Side-chain substitutions in a minibinder against a Campylobacterota thioredoxin family protein

The target is a thioredoxin family protein from Campylobacterota.

Target sequence: MEVNLLKKIIKEKEAIIVYFSGENCSVCKVLQPKIKETIKNNFEKINFLEIKTEDYPLTCGEYSIFSIPTILVFLDGKEFARYGRNISIAQFIQNTSRPYNLLFG

Starting minibinder sequence: QDLFERFMRQFARDPQRILRRHRRLAEELRREGKADEGPDGLLENLLQMAASVDEDDPDQMEQLQWQKNVVKALIEQSPAFRELVRRILEQ

Folding the sequences together gives this model.
């Protein structure tokens, strides 16, 4: 995903999670389905986009991606939160629920 | 010649020399009011990880390899970033 296209998508979607991952990242492979299931069960209106960072190094620079996985949460076109490999799913749900309900509720 | 391989080879020979040059270049650009043109945070993170990695920790080794791959790709795709790396080596 090129930088300009990603910026456009973030502005166009009311809510989107951008998941930065890599080809040979064991934690990324385990965490990705957990995040997608959480969205499906709790935040169905949040869009999900995965970026394979090896193909898009300029995008990593633009969004300050210094490790993988990195989970960026955008609400109403603005970065609401970012999480790394040690994300707590419970904390993610807790932090996201109120802004989600205000936006879609 | 492959600039990334030359950079990593010189870093392996003398990590403190490369770190000092990186820091000096960042400071020089900051004094000139060109901080946005200074060493990229990705390069800084690679150098810090490479200097402190626990080789017996597979997660740290995966992150180090990922950082190497991204920096290598930046050198290949970004003339500005390539020039930055060249300046560190030749300073």
């Amino acid at each position: 995903m090129e930088v300009n296209l990603l910026k456009k998508i973030i502005k166009e979607k009311e809510a989107i999670i951008v998941y930065f991952s890599g080809e040979n990242c064991s934690v990324c492979k385990v965490l990705q389905p957990k995040i997608k299931e959480t969205i499906k069960n709790n935040f169905e209106k949040i869009n999900f986009l995965e970026i394979k960072t090896e193909d898009y190094p300029l995008t990593c620079g633009e969004y300050s991606i210094f490790s993988i996985p990195t989970i960026l949460v955008f609400l109403d076109g603005k970065e609401f939160a970012r999480y790394g490999r040690n994300i707590s799913i419970a904390q993610f749900i807790q932090n996201t629920s109120r802004p989600y309900n205000l936006l879609f509720g | 010649q492959d600039l990334f391989e030359r950079f990593m080879r010189q870093f392996a020979r003398d990590p403190q020399r490369i770190l000092r040059r990186h820091r000096r270049l960042a400071e020089e650009l900051r004094r000139e009011g060109k901080a946005d043109e200074g060493p990229d945070g990705l390069l800084e993170n690679l150098l810090q990880m490479a200097a402190s990695v626990d080789e017996d920790d597979p997660d740290q080794m995966e992150q180090l390899q990922w950082q190497k791959n991204v920096v290598k790709a930046l050198i290949e795709q970004s003339p500005a970033f390539r020039e930055l790396v060249r300046r560190i080596l030749e300073q």

Every structure here is a model, and every verdict on binding comes from a computed assessment of the interface, with no experiment behind it.

1. V70A performs about the same as the starting design in silico. V70, in binder helix 4, rests against target P57, and alanine is too short to keep a steady contact there. Since losing that packing costs so little, it is probably a minor part of the interface. The starting sequence remains the working design.

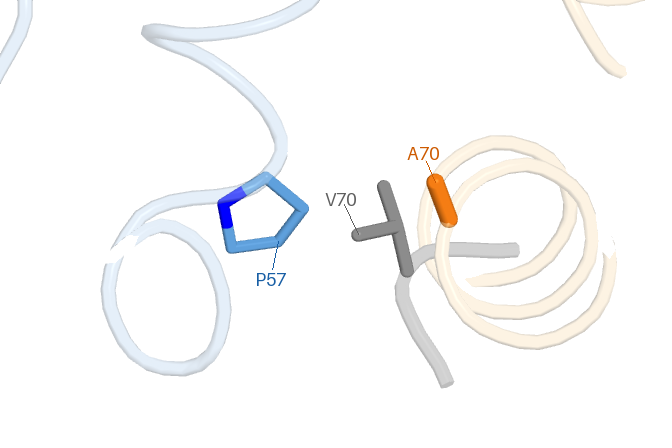
V70A beside target P57, with the old side chain in gray, the new one in orange and the target in blue. Dashes in these pictures mark polar contacts in a single prediction; only those that persist from model to model count as bonds in the text.

2. D59E outperforms the working design in silico. In binder helix 4, D59 lies against target R85 and forms a salt bridge with it, and E59 does the same. Glutamate keeps the negative charge and adds a methylene, so it may reach the arginine with a more relaxed geometry, although the contacts alone do not show why it gains. D59E is carried forward.

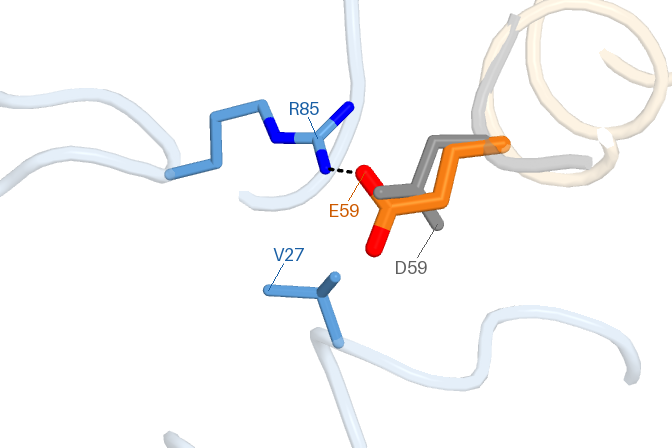
D59E with target V27 and R85.

3. G38N is inferior by the score. G38, in binder helix 3, only grazes target G61 and F66, and the asparagine finds no stable partner. Glycine may be useful here because it lets the helix approach the target closely, whereas a polar side chain takes up room and offers nothing in return. The working design keeps G38.

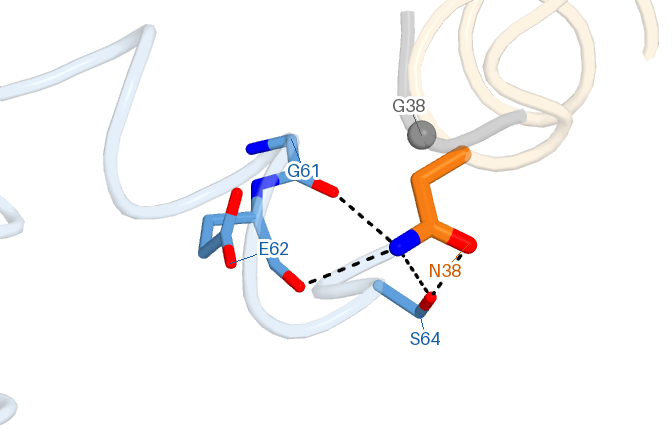
G38N near target residues G61, E62 and S64.

4. Q77E leaves the score essentially unchanged. Both side chains sit against target P57 from binder helix 4, and elsewhere binder E59 picks up a contact with target V27. Glutamine and glutamate are nearly the same shape, which suggests that this contact depends little on charge. The substitution is not kept.

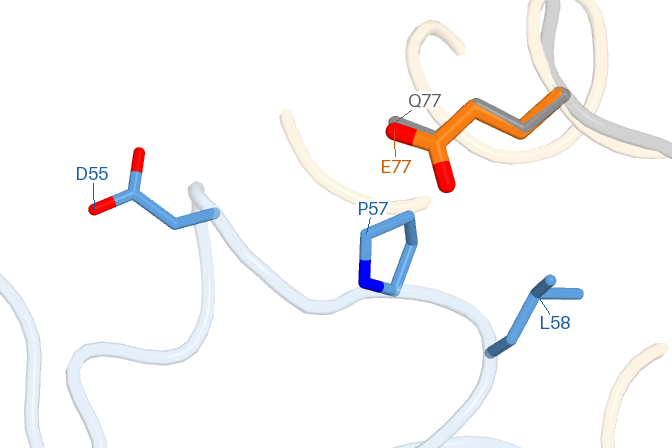
Q77E alongside target D55, P57 and L58.

5. With N45D, the mutant underperforms in silico. Position 45 in binder helix 3 lies against target F66 before and after, while binder L42 loses its contact with target C60. The side chain hardly changes in size, so charge is the likely problem: a carboxylate is costly to strip of water, and a phenyl ring gives it little compensation. N45D is discarded.

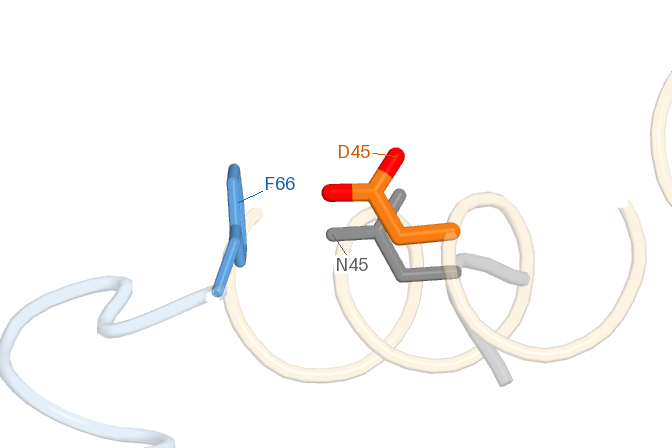
N45D next to target F66.

6. N45A is superior by the score. Alanine only brushes target F66, where asparagine was packed against it. Elsewhere, binder E59 gains target V27 and binder Q77 gains target L58, while binder L42 loses target C60. That same loss occurred with N45D, so it cannot by itself explain the opposite outcomes. A plausible reading is that the aromatic ring prefers a small nonpolar neighbor to an amide, and an amide to an acid. The working design now carries N45A/D59E.

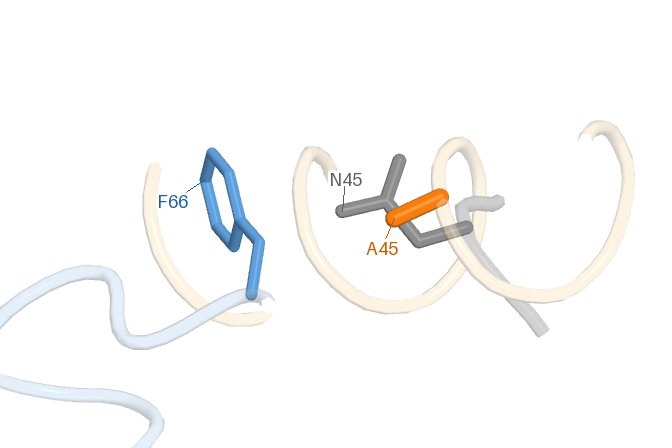
N45A next to target F66.

7. L42F underperforms the working design in silico. L42, in binder helix 3, touches target F66, and phenylalanine extends that reach to target C60, G61 and I65. Binder helix 4, however, gives up packing between E59 and target R85, V70 and target P57, and Q77 and target L58. The larger ring seems to win local contacts at the expense of how the other helix is seated. Leucine stays.

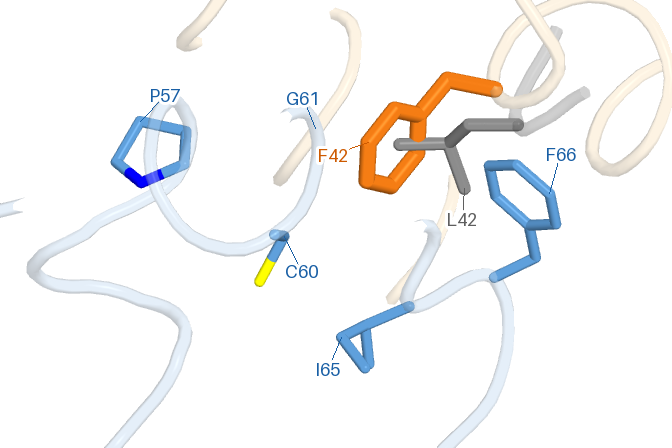
L42F among target P57, C60, G61, I65 and F66.

8. The double mutant P39L/M49S outperforms the working design in silico. Both positions are in binder helix 3. P39 rests on target G61, which L39 only skims, and neither residue at position 49 holds a contact with the target. Binder L42 regains target C60, while binder Q77 loses target L58 and binder E59 stops packing against target R85, though the salt bridge survives. Replacing proline might let the helix settle differently, but the contacts do not clearly explain the gain, and neither substitution can be credited alone. The working design becomes P39L/N45A/M49S/D59E.

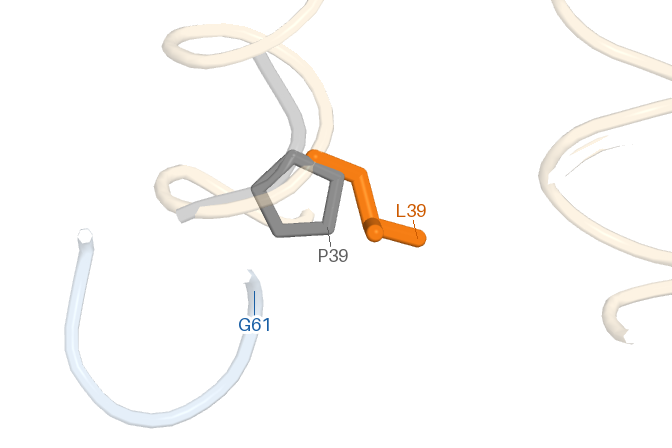
P39L beside target G61.

9. V70M comes out level with the working design by the score. Valine touches only target P57, whereas the longer, flexible methionine also reaches target T53 and C60. Meanwhile binder L42 loses C60, so the new packing may partly be a trade. Together with V70A, this suggests that position 70 accepts nonpolar side chains of quite different sizes. V70 is retained.

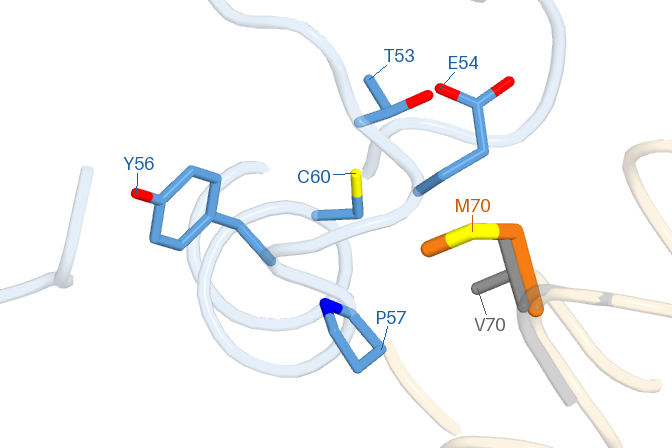
V70M with target T53, E54, Y56, P57 and C60.

10. D36N makes no appreciable difference in silico. This residue lies in a binder loop and has no lasting contact with the target as either the acid or the amide. Its charge therefore appears to matter little to the interface, and the working design keeps D36.

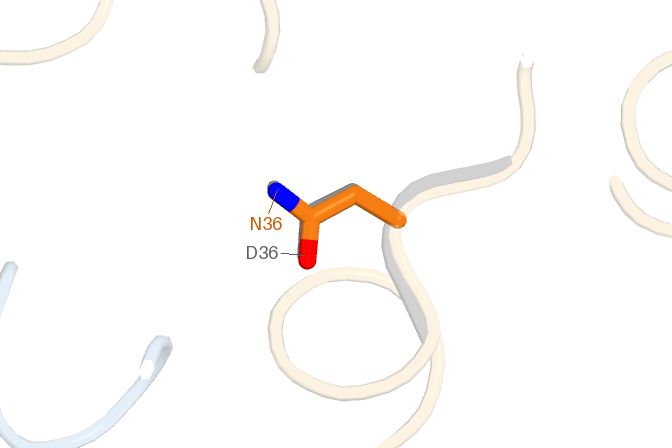
D36N, with no target residue near enough to be drawn.

11. Combining the two as D36N/V70M again roughly matches the working design by the score. Binder N36 still has no steady partner on the target. Binder M70 keeps target P57 and this time adds T53 and E54, and binder L42 once more loses target C60. Two individually neutral substitutions show no sign of helping each other, and neither is adopted.

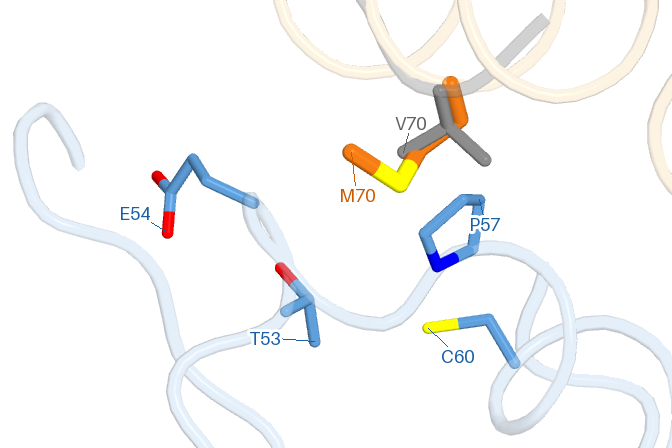
V70M in the double mutant, with target T53, E54, P57 and C60.

12. L42W is far inferior by the score. Leucine fits against target C60 and F66. Tryptophan keeps both, adds target G61 and S64, and forms a hydrogen bond to the backbone of target I65. As with L42F, a richer set of contacts accompanies a poorer result. The likely explanation is that a bulky, rigid ring does not fit this space without disturbing the way the binder sits. The mutant is dropped.

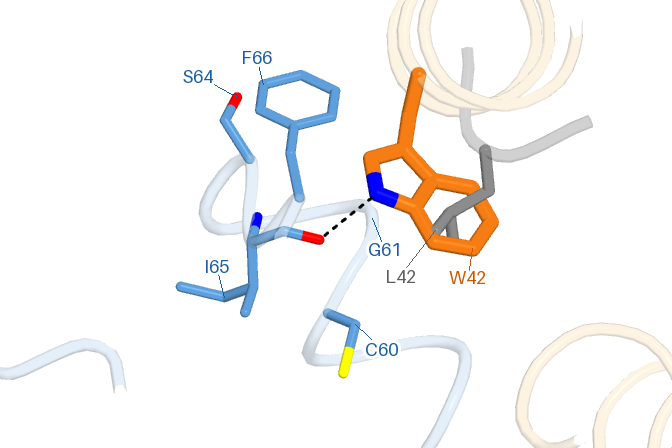
L42W with target C60, G61, S64, I65 and F66, the old binder superimposed on the new pose.

13. L74P underperforms in silico. L74, in binder helix 4, covers target P57 and L58, while proline reaches only P57. Its binder neighbors V70, A73 and Q77 all lose P57, and new contacts from binder L39 to target L58 and binder L42 to target G61 do not make up for it. Proline lacks the backbone NH needed for helical hydrogen bonding, so a local distortion would explain why the losses spread along the helix. L74 is kept.

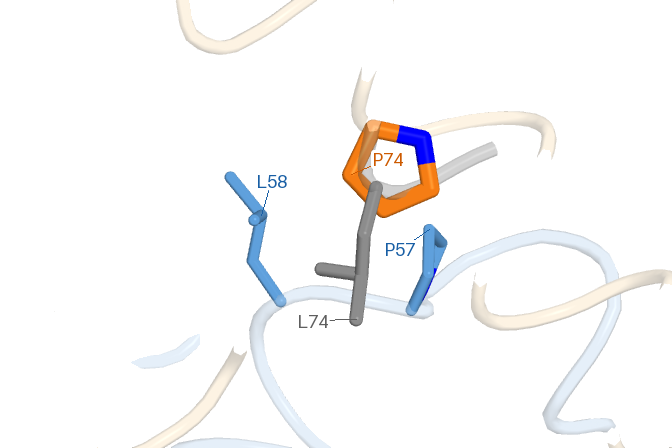
L74P facing target P57 and L58.

14. L42N underperforms by a wide margin in silico. Asparagine stays against target F66 and hydrogen bonds to the backbone of target I65, but leucine's contact with target C60 is gone, and binder V70 comes off target P57. A short polar amide is probably a poor match for this largely nonpolar patch. With both aromatic replacements also faring badly, position 42 seems to need hydrophobicity and moderate size together, so leucine remains.

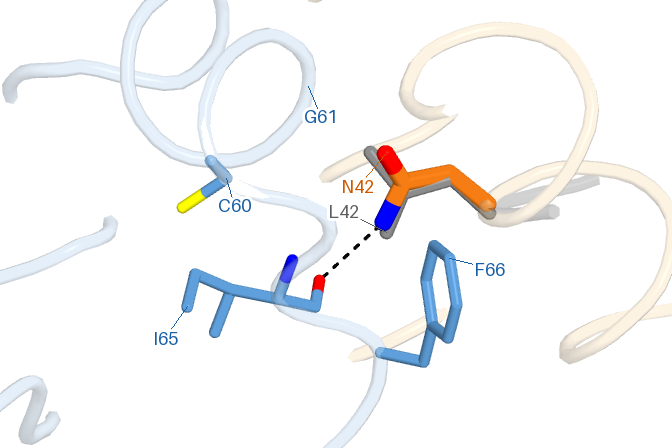
L42N among target C60, G61, I65 and F66.

15. By the score, W66F/P79E is inferior to the working design. W66, in binder helix 4, lies across target T53, I65, F66, S67 and I68 and hydrogen bonds to T53. Phenylalanine preserves those packing partners but has no ring NH to donate the bond. Position 79, in binder helix 5, has no steady target contact either way. Elsewhere, binder E62 gains target N24 and binder Q77 loses target P57. The missing hydrogen bond is the natural suspect, although an effect of P79E cannot be excluded. Neither substitution is kept.

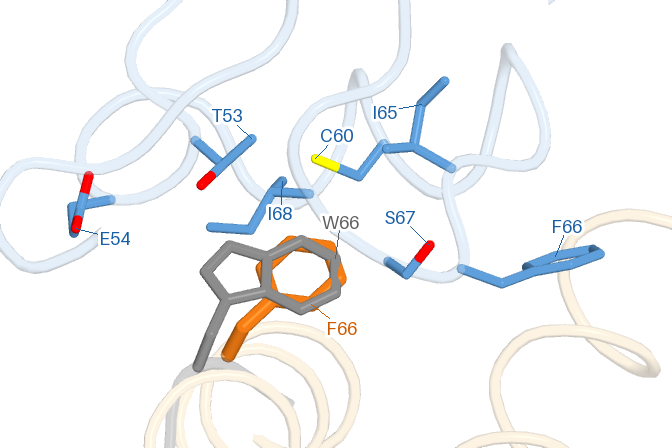
Binder W66F with target T53, E54, C60, I65, F66, S67 and I68.

16. G41Y proves greatly inferior by the score. G41, in binder helix 3, makes only glancing contact with target F66, and tyrosine packs directly against that ring. Aromatic pairs are often favorable, and no lost contact accounts for the drop. One inference is that glycine leaves the clearance that target F66 needs and tyrosine crowds it. The working design keeps G41.

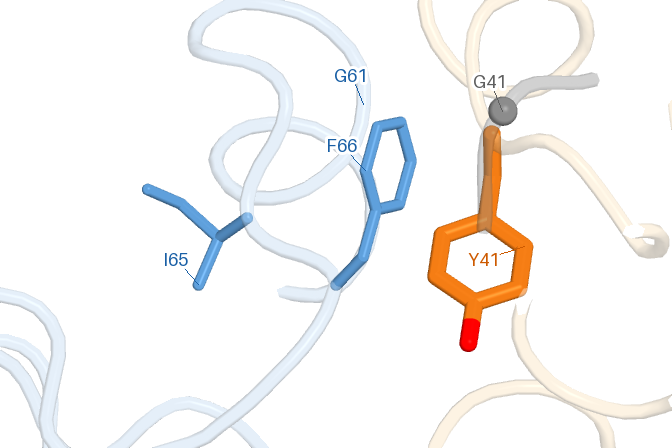
G41Y with target G61, I65 and F66, the old binder superimposed on the new pose.

17. E59D/E62P underperforms heavily in silico. In the working design, binder E59 touches target V27 and forms the salt bridge with target R85, while binder E62, also in helix 4, hydrogen bonds to the side chain and backbone of target S26. Neither replacement holds any steady contact. Aspartate did reach R85 in the starting design, so shortening residue 59 is unlikely to be the whole story. Proline cannot make the bonds to S26 and may also displace its neighbors, but it is not tested alone. Both glutamates stay.

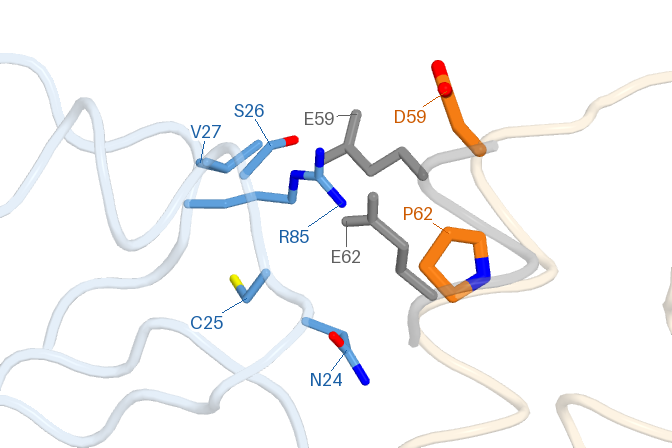
E59D/E62P with target N24, C25, S26, V27 and R85.

18. E59K/Q67V is far inferior by the score. Lysine replaces the acidic partner of target R85 with a like charge, and both the salt bridge and the contact with target V27 disappear. Q67, in binder helix 4, hydrogen bonds to the backbone of target F66, which a valine side chain cannot do. The binder also shifts on the target, with its Q63 losing both packing and a backbone hydrogen bond at target I68, and its W66 losing target I65. Charge repulsion and the loss of a polar anchor could each contribute, and this mutant does not separate them. It is not carried forward.

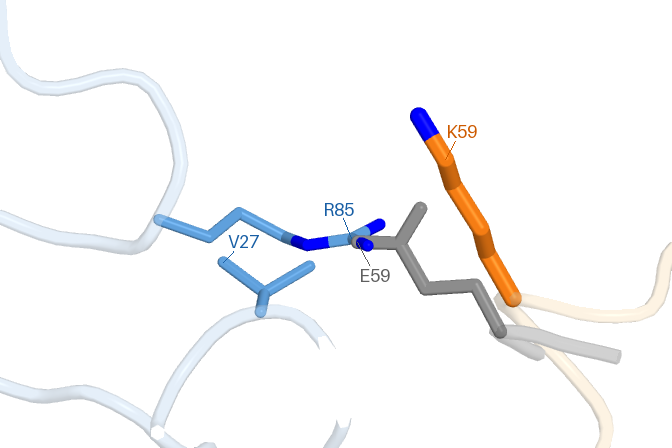
E59K with target V27 and R85.

The best design overall is the working design from mutant 8, P39L/N45A/M49S/D59E. It far outperforms the starting design in silico, and its interface is predicted with confidence.

Final sequence: QDLFERFMRQFARDPQRILRRHRRLAEELRREGKADEGLDGLLEALLQSAASVDEDDPEQMEQLQWQKNVVKALIEQSPAFRELVRRILEQ

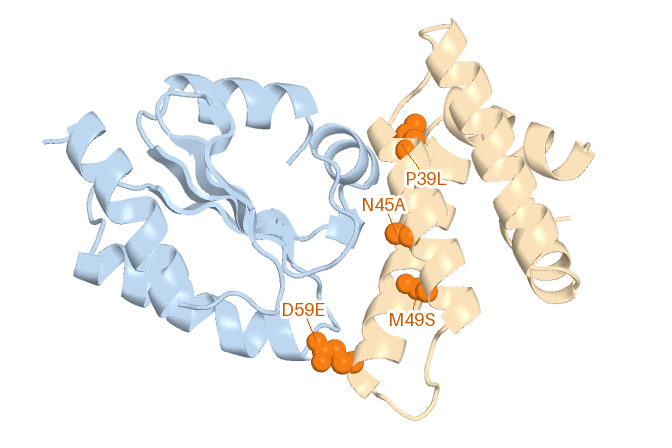
The final complex, with the target in pale blue, the binder in pale orange and the side chains that differ from the start as orange spheres.

The predictions favor a binder whose helix 4 carries most of the interface. At its center is a tryptophan at position 66, which spans target I65 to I68 and hydrogen bonds to target T53. Binder Q63 and Q67 flank it, with amides that bond to the target backbone at I68 and F66. Glutamates suit binder positions 59 and 62, the first pairing with target R85, where it does better than aspartate, and the second bonding to target S26. The evidence from substitutions at 62, 66 and 67 comes only from double mutants, and Q63 is supported by its modelled contacts alone. Farther along, binder V70, A73, L74 and Q77 gather around target P57, with some latitude in size at 70 and in charge at 77.

On binder helix 3, the predictions favor a modest, nonpolar face toward target C60, G61 and F66: leucine at 42, alanine at 45 and glycine at 38 and 41, with L39 and S49 supported only as a pair. They disfavor aromatic bulk at 41 or 42, asparagine at 38 or 42, and an acid at 45. Mutants that put proline into helix 4, or that set lysine opposite target R85 while removing binder Q67, also fare poorly. Extra contacts alone do not improve predicted binding to this target, and the better designs keep the polar anchors of helix 4 while avoiding crowding around target F66.